Interviewer: The site's most distinctive residue is a tryptophan, set in a strand of the target, a sialate O-acetylesterase domain-containing protein from Pentapetalae.

The target reads: MLSTNIISSSLYLIFLLSSHLGHTICQSRSSDKTIILLAGQSNMAGRGGVINDQWDGIVPDDCSPTSSILRLNAKHQWVVATEPLHRDIDTNHTCGVGPAMSLAHAVVRKSFGIAEVGLVPCAVGGTNISHWSRGGHLYNQLVRRAKDSLRDGGTIQALVWYQGESDTLLKQDADSYKRRLLKFYLDFRTDLQSPMLPIIQVCK

The starting nanobody, numbered sequentially along its chain, reads: QVQLVESGGGLVQPGGRLRLSCAASGFTFDGYTMQWYRQSPGTERELVAAISGRRGLTDYGDSVKGRFTISRDNAKTTVYLEMNSLKPEDTATYYCSAGDGREHYWGRGTQVTVSS

Modelled complex:
Amino acid sequence: MLSTNIISSSLYLIFLLSSHLGHTICQSRSSDKTIILLAGQSNMAGRGGVINDQWDGIVPDDCSPTSSILRLNAKHQWVVATEPLHRDIDTNHTCGVGPAMSLAHAVVRKSFGIAEVGLVPCAVGGTNISHWSRGGHLYNQLVRRAKDSLRDGGTIQALVWYQGESDTLLKQDADSYKRRLLKFYLDFRTDLQSPMLPIIQVCK
Amino acid sequence: QVQLVESGGGLVQPGGRLRLSCAASGFTFDGYTMQWYRQSPGTERELVAAISGRRGLTDYGDSVKGRFTISRDNAKTTVYLEMNSLKPEDTATYYCSAGDGREHYWGRGTQVTVSS
Repeated sequence: MLSTNIISSSLYLIFLLSSHLGHTICQSRSSDKTIILLAGQSNMAGRGGVINDQWDGIVPDDCSPTSSILRLNAKHQWVVATEPLHRDIDTNHTCGVGPAMSLAHAVVRKSFGIAEVGLVPCAVGGTNISHWSRGGHLYNQLVRRAKDSLRDGGTIQALVWYQGESDTLLKQDADSYKRRLLKFYLDFRTDLQSPMLPIIQVCK
Repeated sequence: QVQLVESGGGLVQPGGRLRLSCAASGFTFDGYTMQWYRQSPGTERELVAAISGRRGLTDYGDSVKGRFTISRDNAKTTVYLEMNSLKPEDTATYYCSAGDGREHYWGRGTQVTVSS
């Protein structure tokens, strides 16, 4: 007879492995939202299908709404995410399809254990990097929306940044862009108390 | 085969109300987010309302918030749009839609006309 302690230790290890495996793998399968902040300008806000300031209303299949993808609306309430995602954020421009719904679908499909993605639209068209300086209106909105996105639980897993097209129109703006962008990232991580926050910078 | 069949459209006076229905078949209704869109001639298609299948979370277009209510009956595989305080600018073809991030289905639409 192997001792009762060996059998008990095996059951305890199975419980710990199941709990740890559940913690590791199921951290992505938690009922808590995987929150993704969306910032930048027109390309992030979405102009897909917009012609002469009118959206054609065509939503590609991989951008269609689903129960597992939510949007923080302008009133800071979680709603089902529907294109155009920035329609109540980038209000001075007609919004269309953007990159974030396709990204969110990919995250849900390809990430074991992610049950729910929460998108936080913050992009505003026609802005350059200087408009995003700490203390400015766009920066303050981004910080406020990020903090309010946590009200019902969840974890901010990334900021997706899609901006720069306005800052390449003049040579002077392009030369200073990288410096201002790195300061923006540092300030934002500091103000969210998230020094290791992943920031995904979309080029092109 | 997927079908989305809208009904309940018609002519109504300003300030009136209508209830649209969309009967769905050919897919697992509970797993789909159901939506209403509308389009007038010469204008863009516009989100009116959406409702998720699992949690019943909703979203509304700004122009209809507070006046329209989306709901669903999963047992009848039907989504509804209650339209109150109707205005001439609500005149449009209303389309039912269902999406799960892979497939996005559309109905043929029902006409709503708000005029005196």

What is our evidence?

Designer: Every structure and binding outcome here is a computational prediction, not a measurement. Each step is compared with the baseline, the best design so far. That is initially the starting nanobody, which has no reliably modelled position on the target.

Interviewer: What does D100T do in the binder's CDR3?

Designer: D100 has no contacts we can assign, and the mutation is predicted to be damaging. The variant also lacks a dependable pose, so contacts cannot explain why. We keep D100.

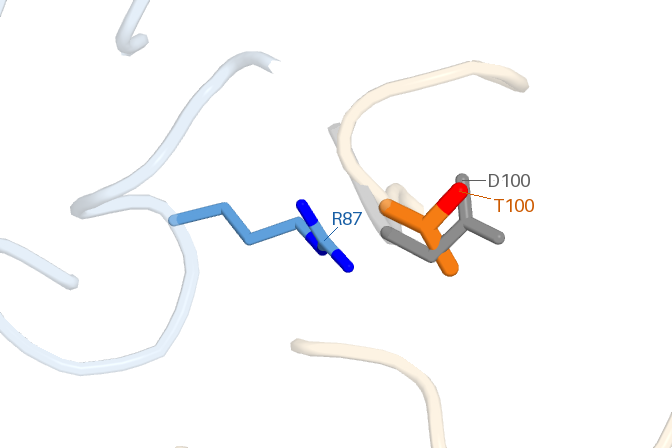
D100T near target R87, with the old side chain gray, the new one orange and target residues blue. These views use one predicted model apiece and draw its polar contacts as dashes; a bond that most other predictions lack is treated as absent in the text.

Interviewer: And R102Q, in the same loop?

Designer: R102 has no established partners either. The mutation is predicted to be tolerated, with essentially no change. Removing the charge leaves the placement uncertain, and the baseline stands.

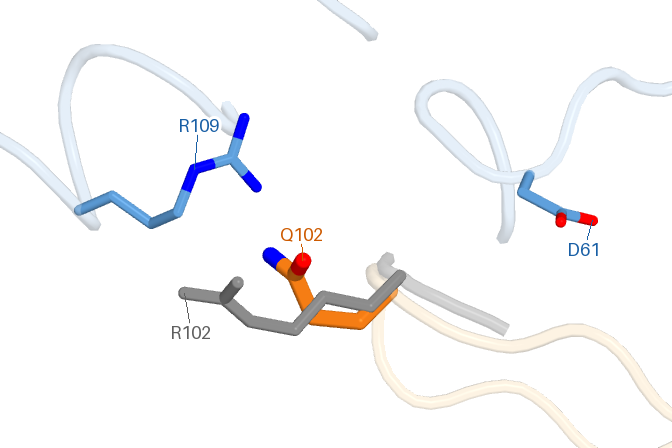
R102Q with target D61 and R109.

Interviewer: What about L57Y in CDR2 together with G99S in CDR3?

Designer: Neither old residue has a defined contact. The pair is predicted to be advantageous and becomes the baseline. A credible pose appears: Y57 rests against the target's L70 and its strand tryptophan, W78, while S99 hydrogen-bonds to the backbone of target P65. An aromatic ring suits that hydrophobic patch and a hydroxyl suits an exposed backbone, but this step cannot divide the credit.

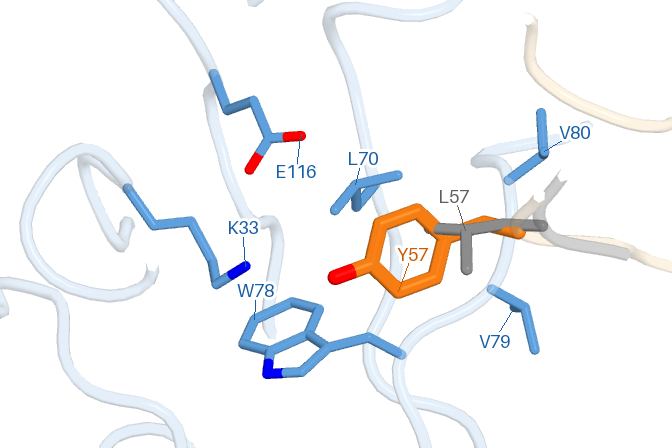
L57Y with target L70, W78, V79 and V80.

Interviewer: Suppose we combine D59E and S99L?

Designer: D59, in CDR2, forms salt bridges with target R71 and R87, lies against V79 and V80, and hydrogen-bonds to T82. S99 holds the target's P65 backbone. This variant is expected to be a much weaker binder, and its pose becomes unreliable. Glutamate may reach too far, and leucine has no hydroxyl; either could be responsible.

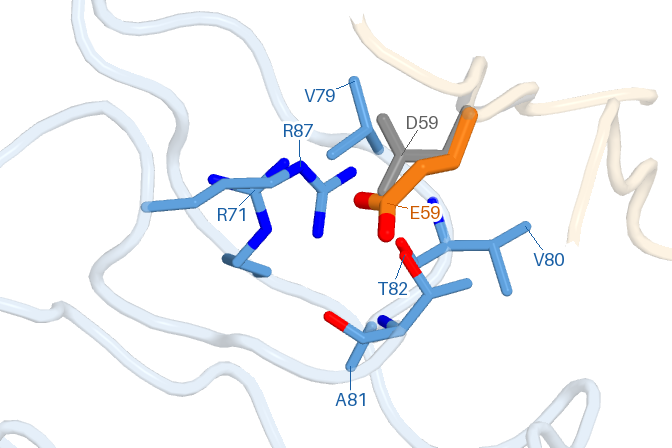
D59E with target R71, T82 and R87.

Interviewer: How does D59Y fare alone?

Designer: It replaces that same aspartate between the target's two arginines, and is predicted to be severely damaging. No dependable pose remains. A bulky, neutral ring cannot form the salt bridges and probably crowds the site.

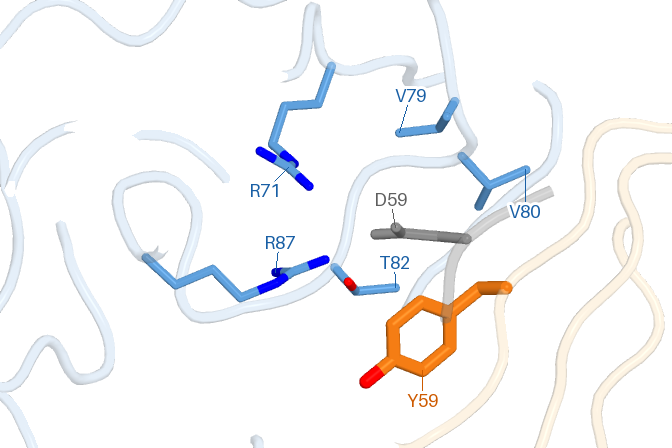
D59Y with target R71, V79, T82 and R87.

Interviewer: What happens with Y57L plus S99F?

Designer: Y57 covers target L70 and W78, and S99 bonds to the P65 backbone. A far weaker binder is expected, with no clear placement. The ring at 57 and the hydroxyl at 99 disappear together, so neither can take the blame alone.

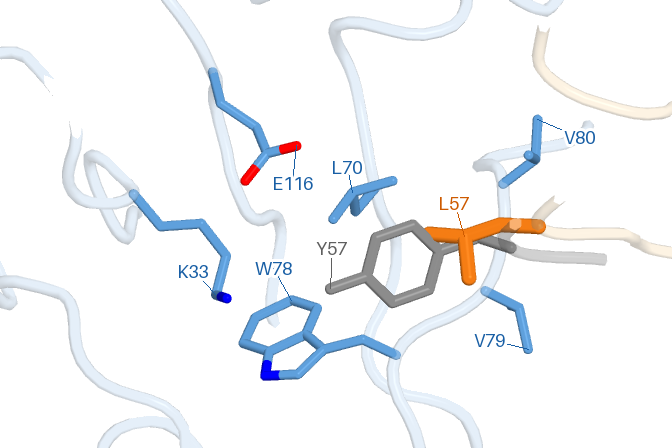
Y57L with target L70, W78 and V80.

Interviewer: And S99A by itself?

Designer: That removes just the hydroxyl from the serine bonded to target P65. It is predicted to be highly damaging, and the pose is lost. Alanine should fit wherever serine does, so the hydrogen bond probably matters. That would also fit the variants carrying leucine or phenylalanine here.

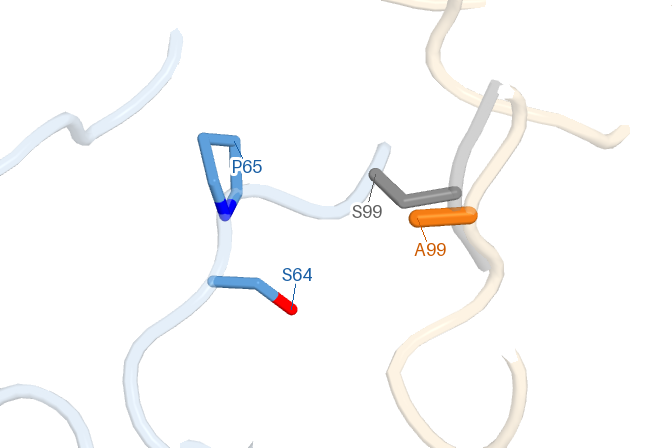
S99A with target S64 and P65.

Interviewer: Further along CDR3, what does G101D do?

Designer: G101 only grazes target S64, P65, T66 and H105. With aspartate, the nanobody is expected to be a weaker binder, and it has no settled pose. A charged group may be costly to bury there, or the loop may need glycine's flexibility.

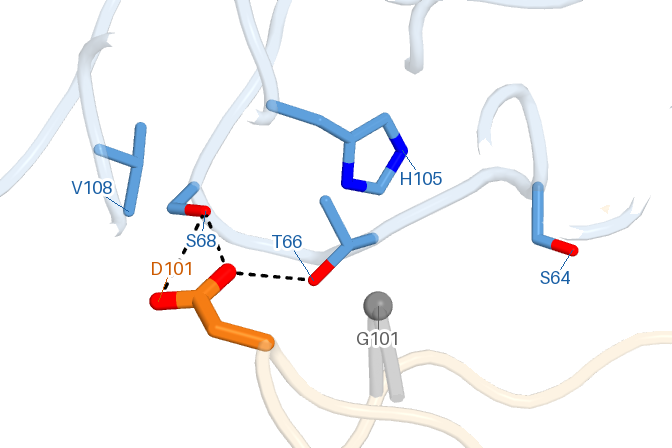
G101D with target S64, T66, H105 and V108.

Interviewer: How about Y57F with T58L in CDR2?

Designer: Y57 sits on target L70 and W78, and T58 shares a backbone-to-backbone hydrogen bond with V80. The combination is predicted to be damaging. F57 keeps both ring contacts, but L58 merely brushes V79 and V80. Binder S99 gains packing against P65, while T33 and G53 each lose a hydrogen bond to target S67. The binder seems to shift, though either mutation could cause that.

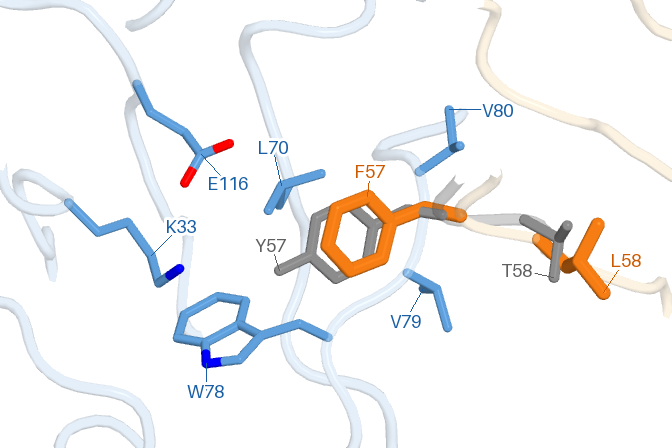
Y57F and T58L with target L70, W78, V79 and V80.

Interviewer: Turning to CDR1, what about T33I?

Designer: T33 nestles against target P65 and T66 and hydrogen-bonds to S67, including its backbone. Isoleucine is predicted to be very damaging, leaving no trustworthy pose. It lacks the hydroxyl and is larger, and either difference might matter.

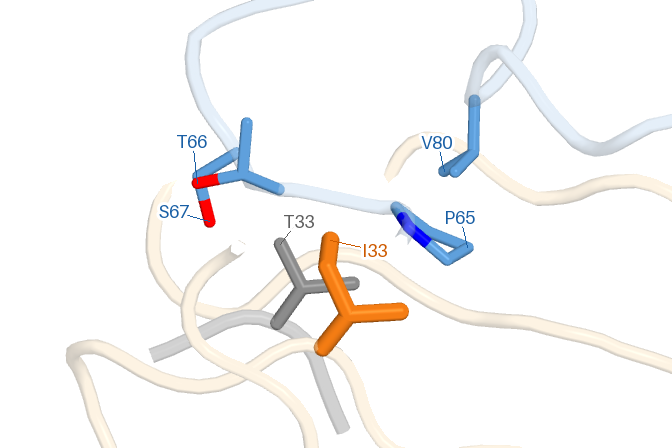
T33I with target P65, T66, S67 and V80.

Interviewer: What if T58F accompanies G101D?

Designer: T58 pairs with the backbone of target V80, and G101 lightly touches the S64 to T66 loop and H105. We expect a much weaker binder, again without a reliable pose. G101D alone was less harmful, suggesting that bulk at 58 adds to the damage.

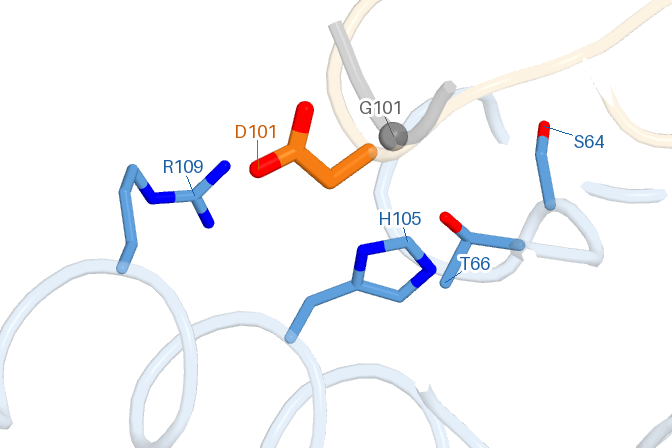
G101D with target S64, T66, H105 and R109.

Interviewer: And T33S with Y57V?

Designer: T33 contacts target P65 through S67, and Y57 contacts L70 and W78. Shrinking both is predicted to be severely damaging, and the placement becomes uncertain. Lost packing is a plausible cause, at either position or both.

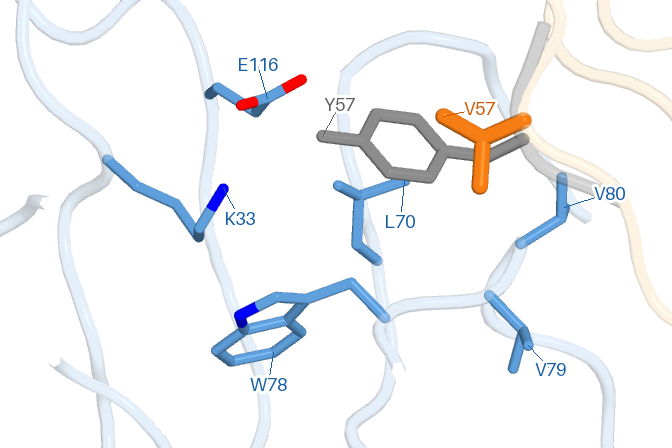
Y57V with target L70, W78 and V80.

Interviewer: What does Q35E do?

Designer: Binder Q35, in CDR1, leans on target P65. The glutamate variant is expected to be a far weaker binder and has no convincing pose. The shape hardly changes, so the likely problem is a charge beside a proline that cannot compensate for it.

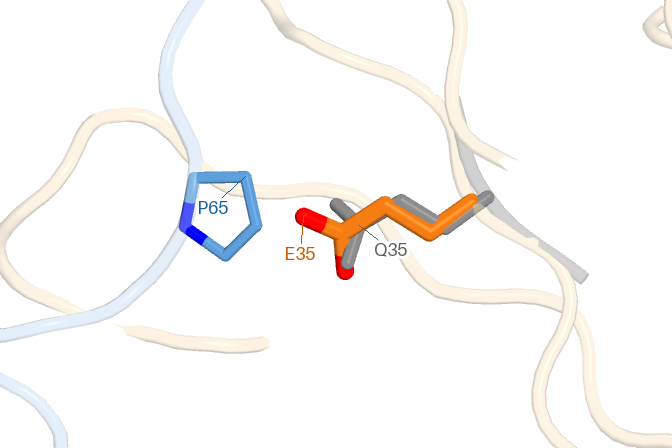
Q35E with target P65.

Interviewer: How does T33M fare?

Designer: It replaces the threonine that packs against target P65 and T66 and bonds to S67. The mutation is predicted to be strongly damaging, and the pose does not hold. As with isoleucine, extra size or the missing hydroxyl could explain it.

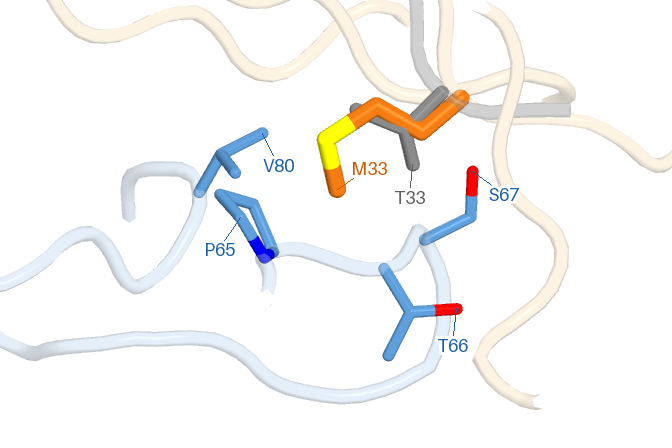
T33M with target P65, T66, S67 and V80.

Interviewer: And T33V?

Designer: The same threonine contacts with target P65, T66 and S67 are at stake. Valine is predicted to be greatly advantageous and joins the baseline. V33 packs against P65, T66 and now V80, and binder Y57 also reaches V80. So the threonine's hydrogen bonds are dispensable. Valine has nearly the same shape but is nonpolar, which suggests a snug, hydrophobic space that isoleucine and methionine overfill.

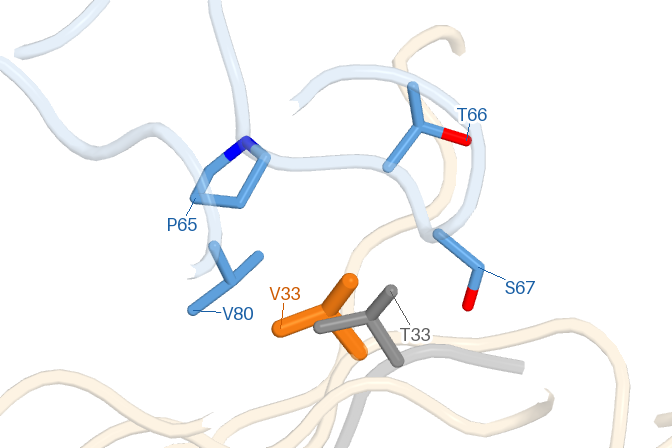
T33V with target P65, T66, S67 and V80.

Interviewer: What about G101L?

Designer: In this baseline, G101 makes backbone hydrogen bonds to target S64 and R109. The leucine variant is expected to be a stronger binder and is carried forward. Its backbone bonds to S64 and T66, while its side chain packs against T66 and the helix residues H105, V108 and R109. Binder G31 gains a backbone bond to target S67, though D100 loses its bond to T66 and H104 its packing on S64.

Glycine is evidently not essential. This surface probably prefers a nonpolar side chain to a negative one, although aspartate was tried on an earlier baseline.

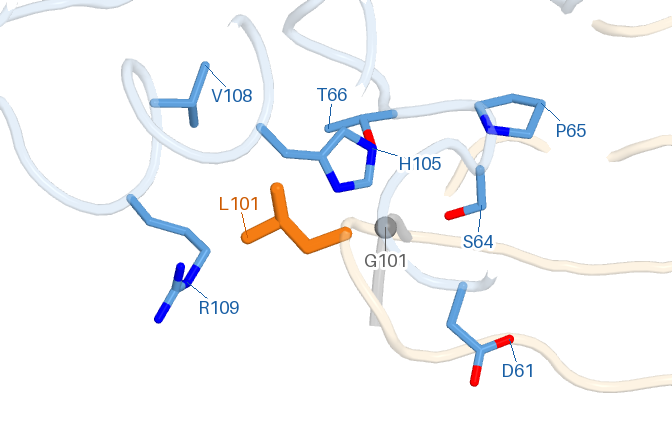
G101L with target S64, T66, H105, V108 and R109.

Interviewer: Which design comes out best overall?

Designer: The one carrying T33V, L57Y, G99S and G101L. It has a confidently modelled interface and is expected to be a much stronger binder than the start.

Its sequence is: QVQLVESGGGLVQPGGRLRLSCAASGFTFDGYVMQWYRQSPGTERELVAAISGRRGYTDYGDSVKGRFTISRDNAKTTVYLEMNSLKPEDTATYYCSASDLREHYWGRGTQVTVSS

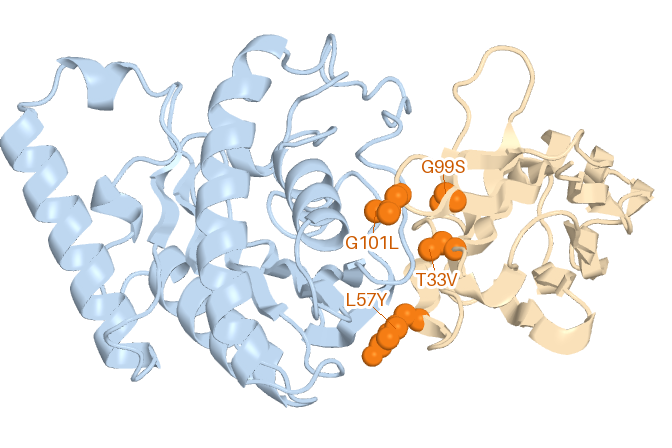
The final complex, with the target pale blue, the binder pale orange and side chains that differ from the start as orange spheres.

Interviewer: So what does this target want from a binder?

Designer: Along the target's strands, the predictions favor an aromatic ring at binder position 57, with tyrosine covering L70, W78, V79 and V80. They favor keeping T58, whose backbone pairs with V80, and aspartate at 59 to meet R71 and R87.

Around the target's P65 loop, they favor small, well-fitted residues: valine at 33, neutral glutamine at 35 and serine's hydroxyl at 99. Leucine at 101 extends the interface onto the neighboring helix.

They disfavor anything longer than valine at 33, negative charge at 35 or 101, tyrosine at 59 and loss of the hydroxyl at 99. Large hydrophobic residues at 58 also look unfavorable, though that evidence comes only from paired mutations.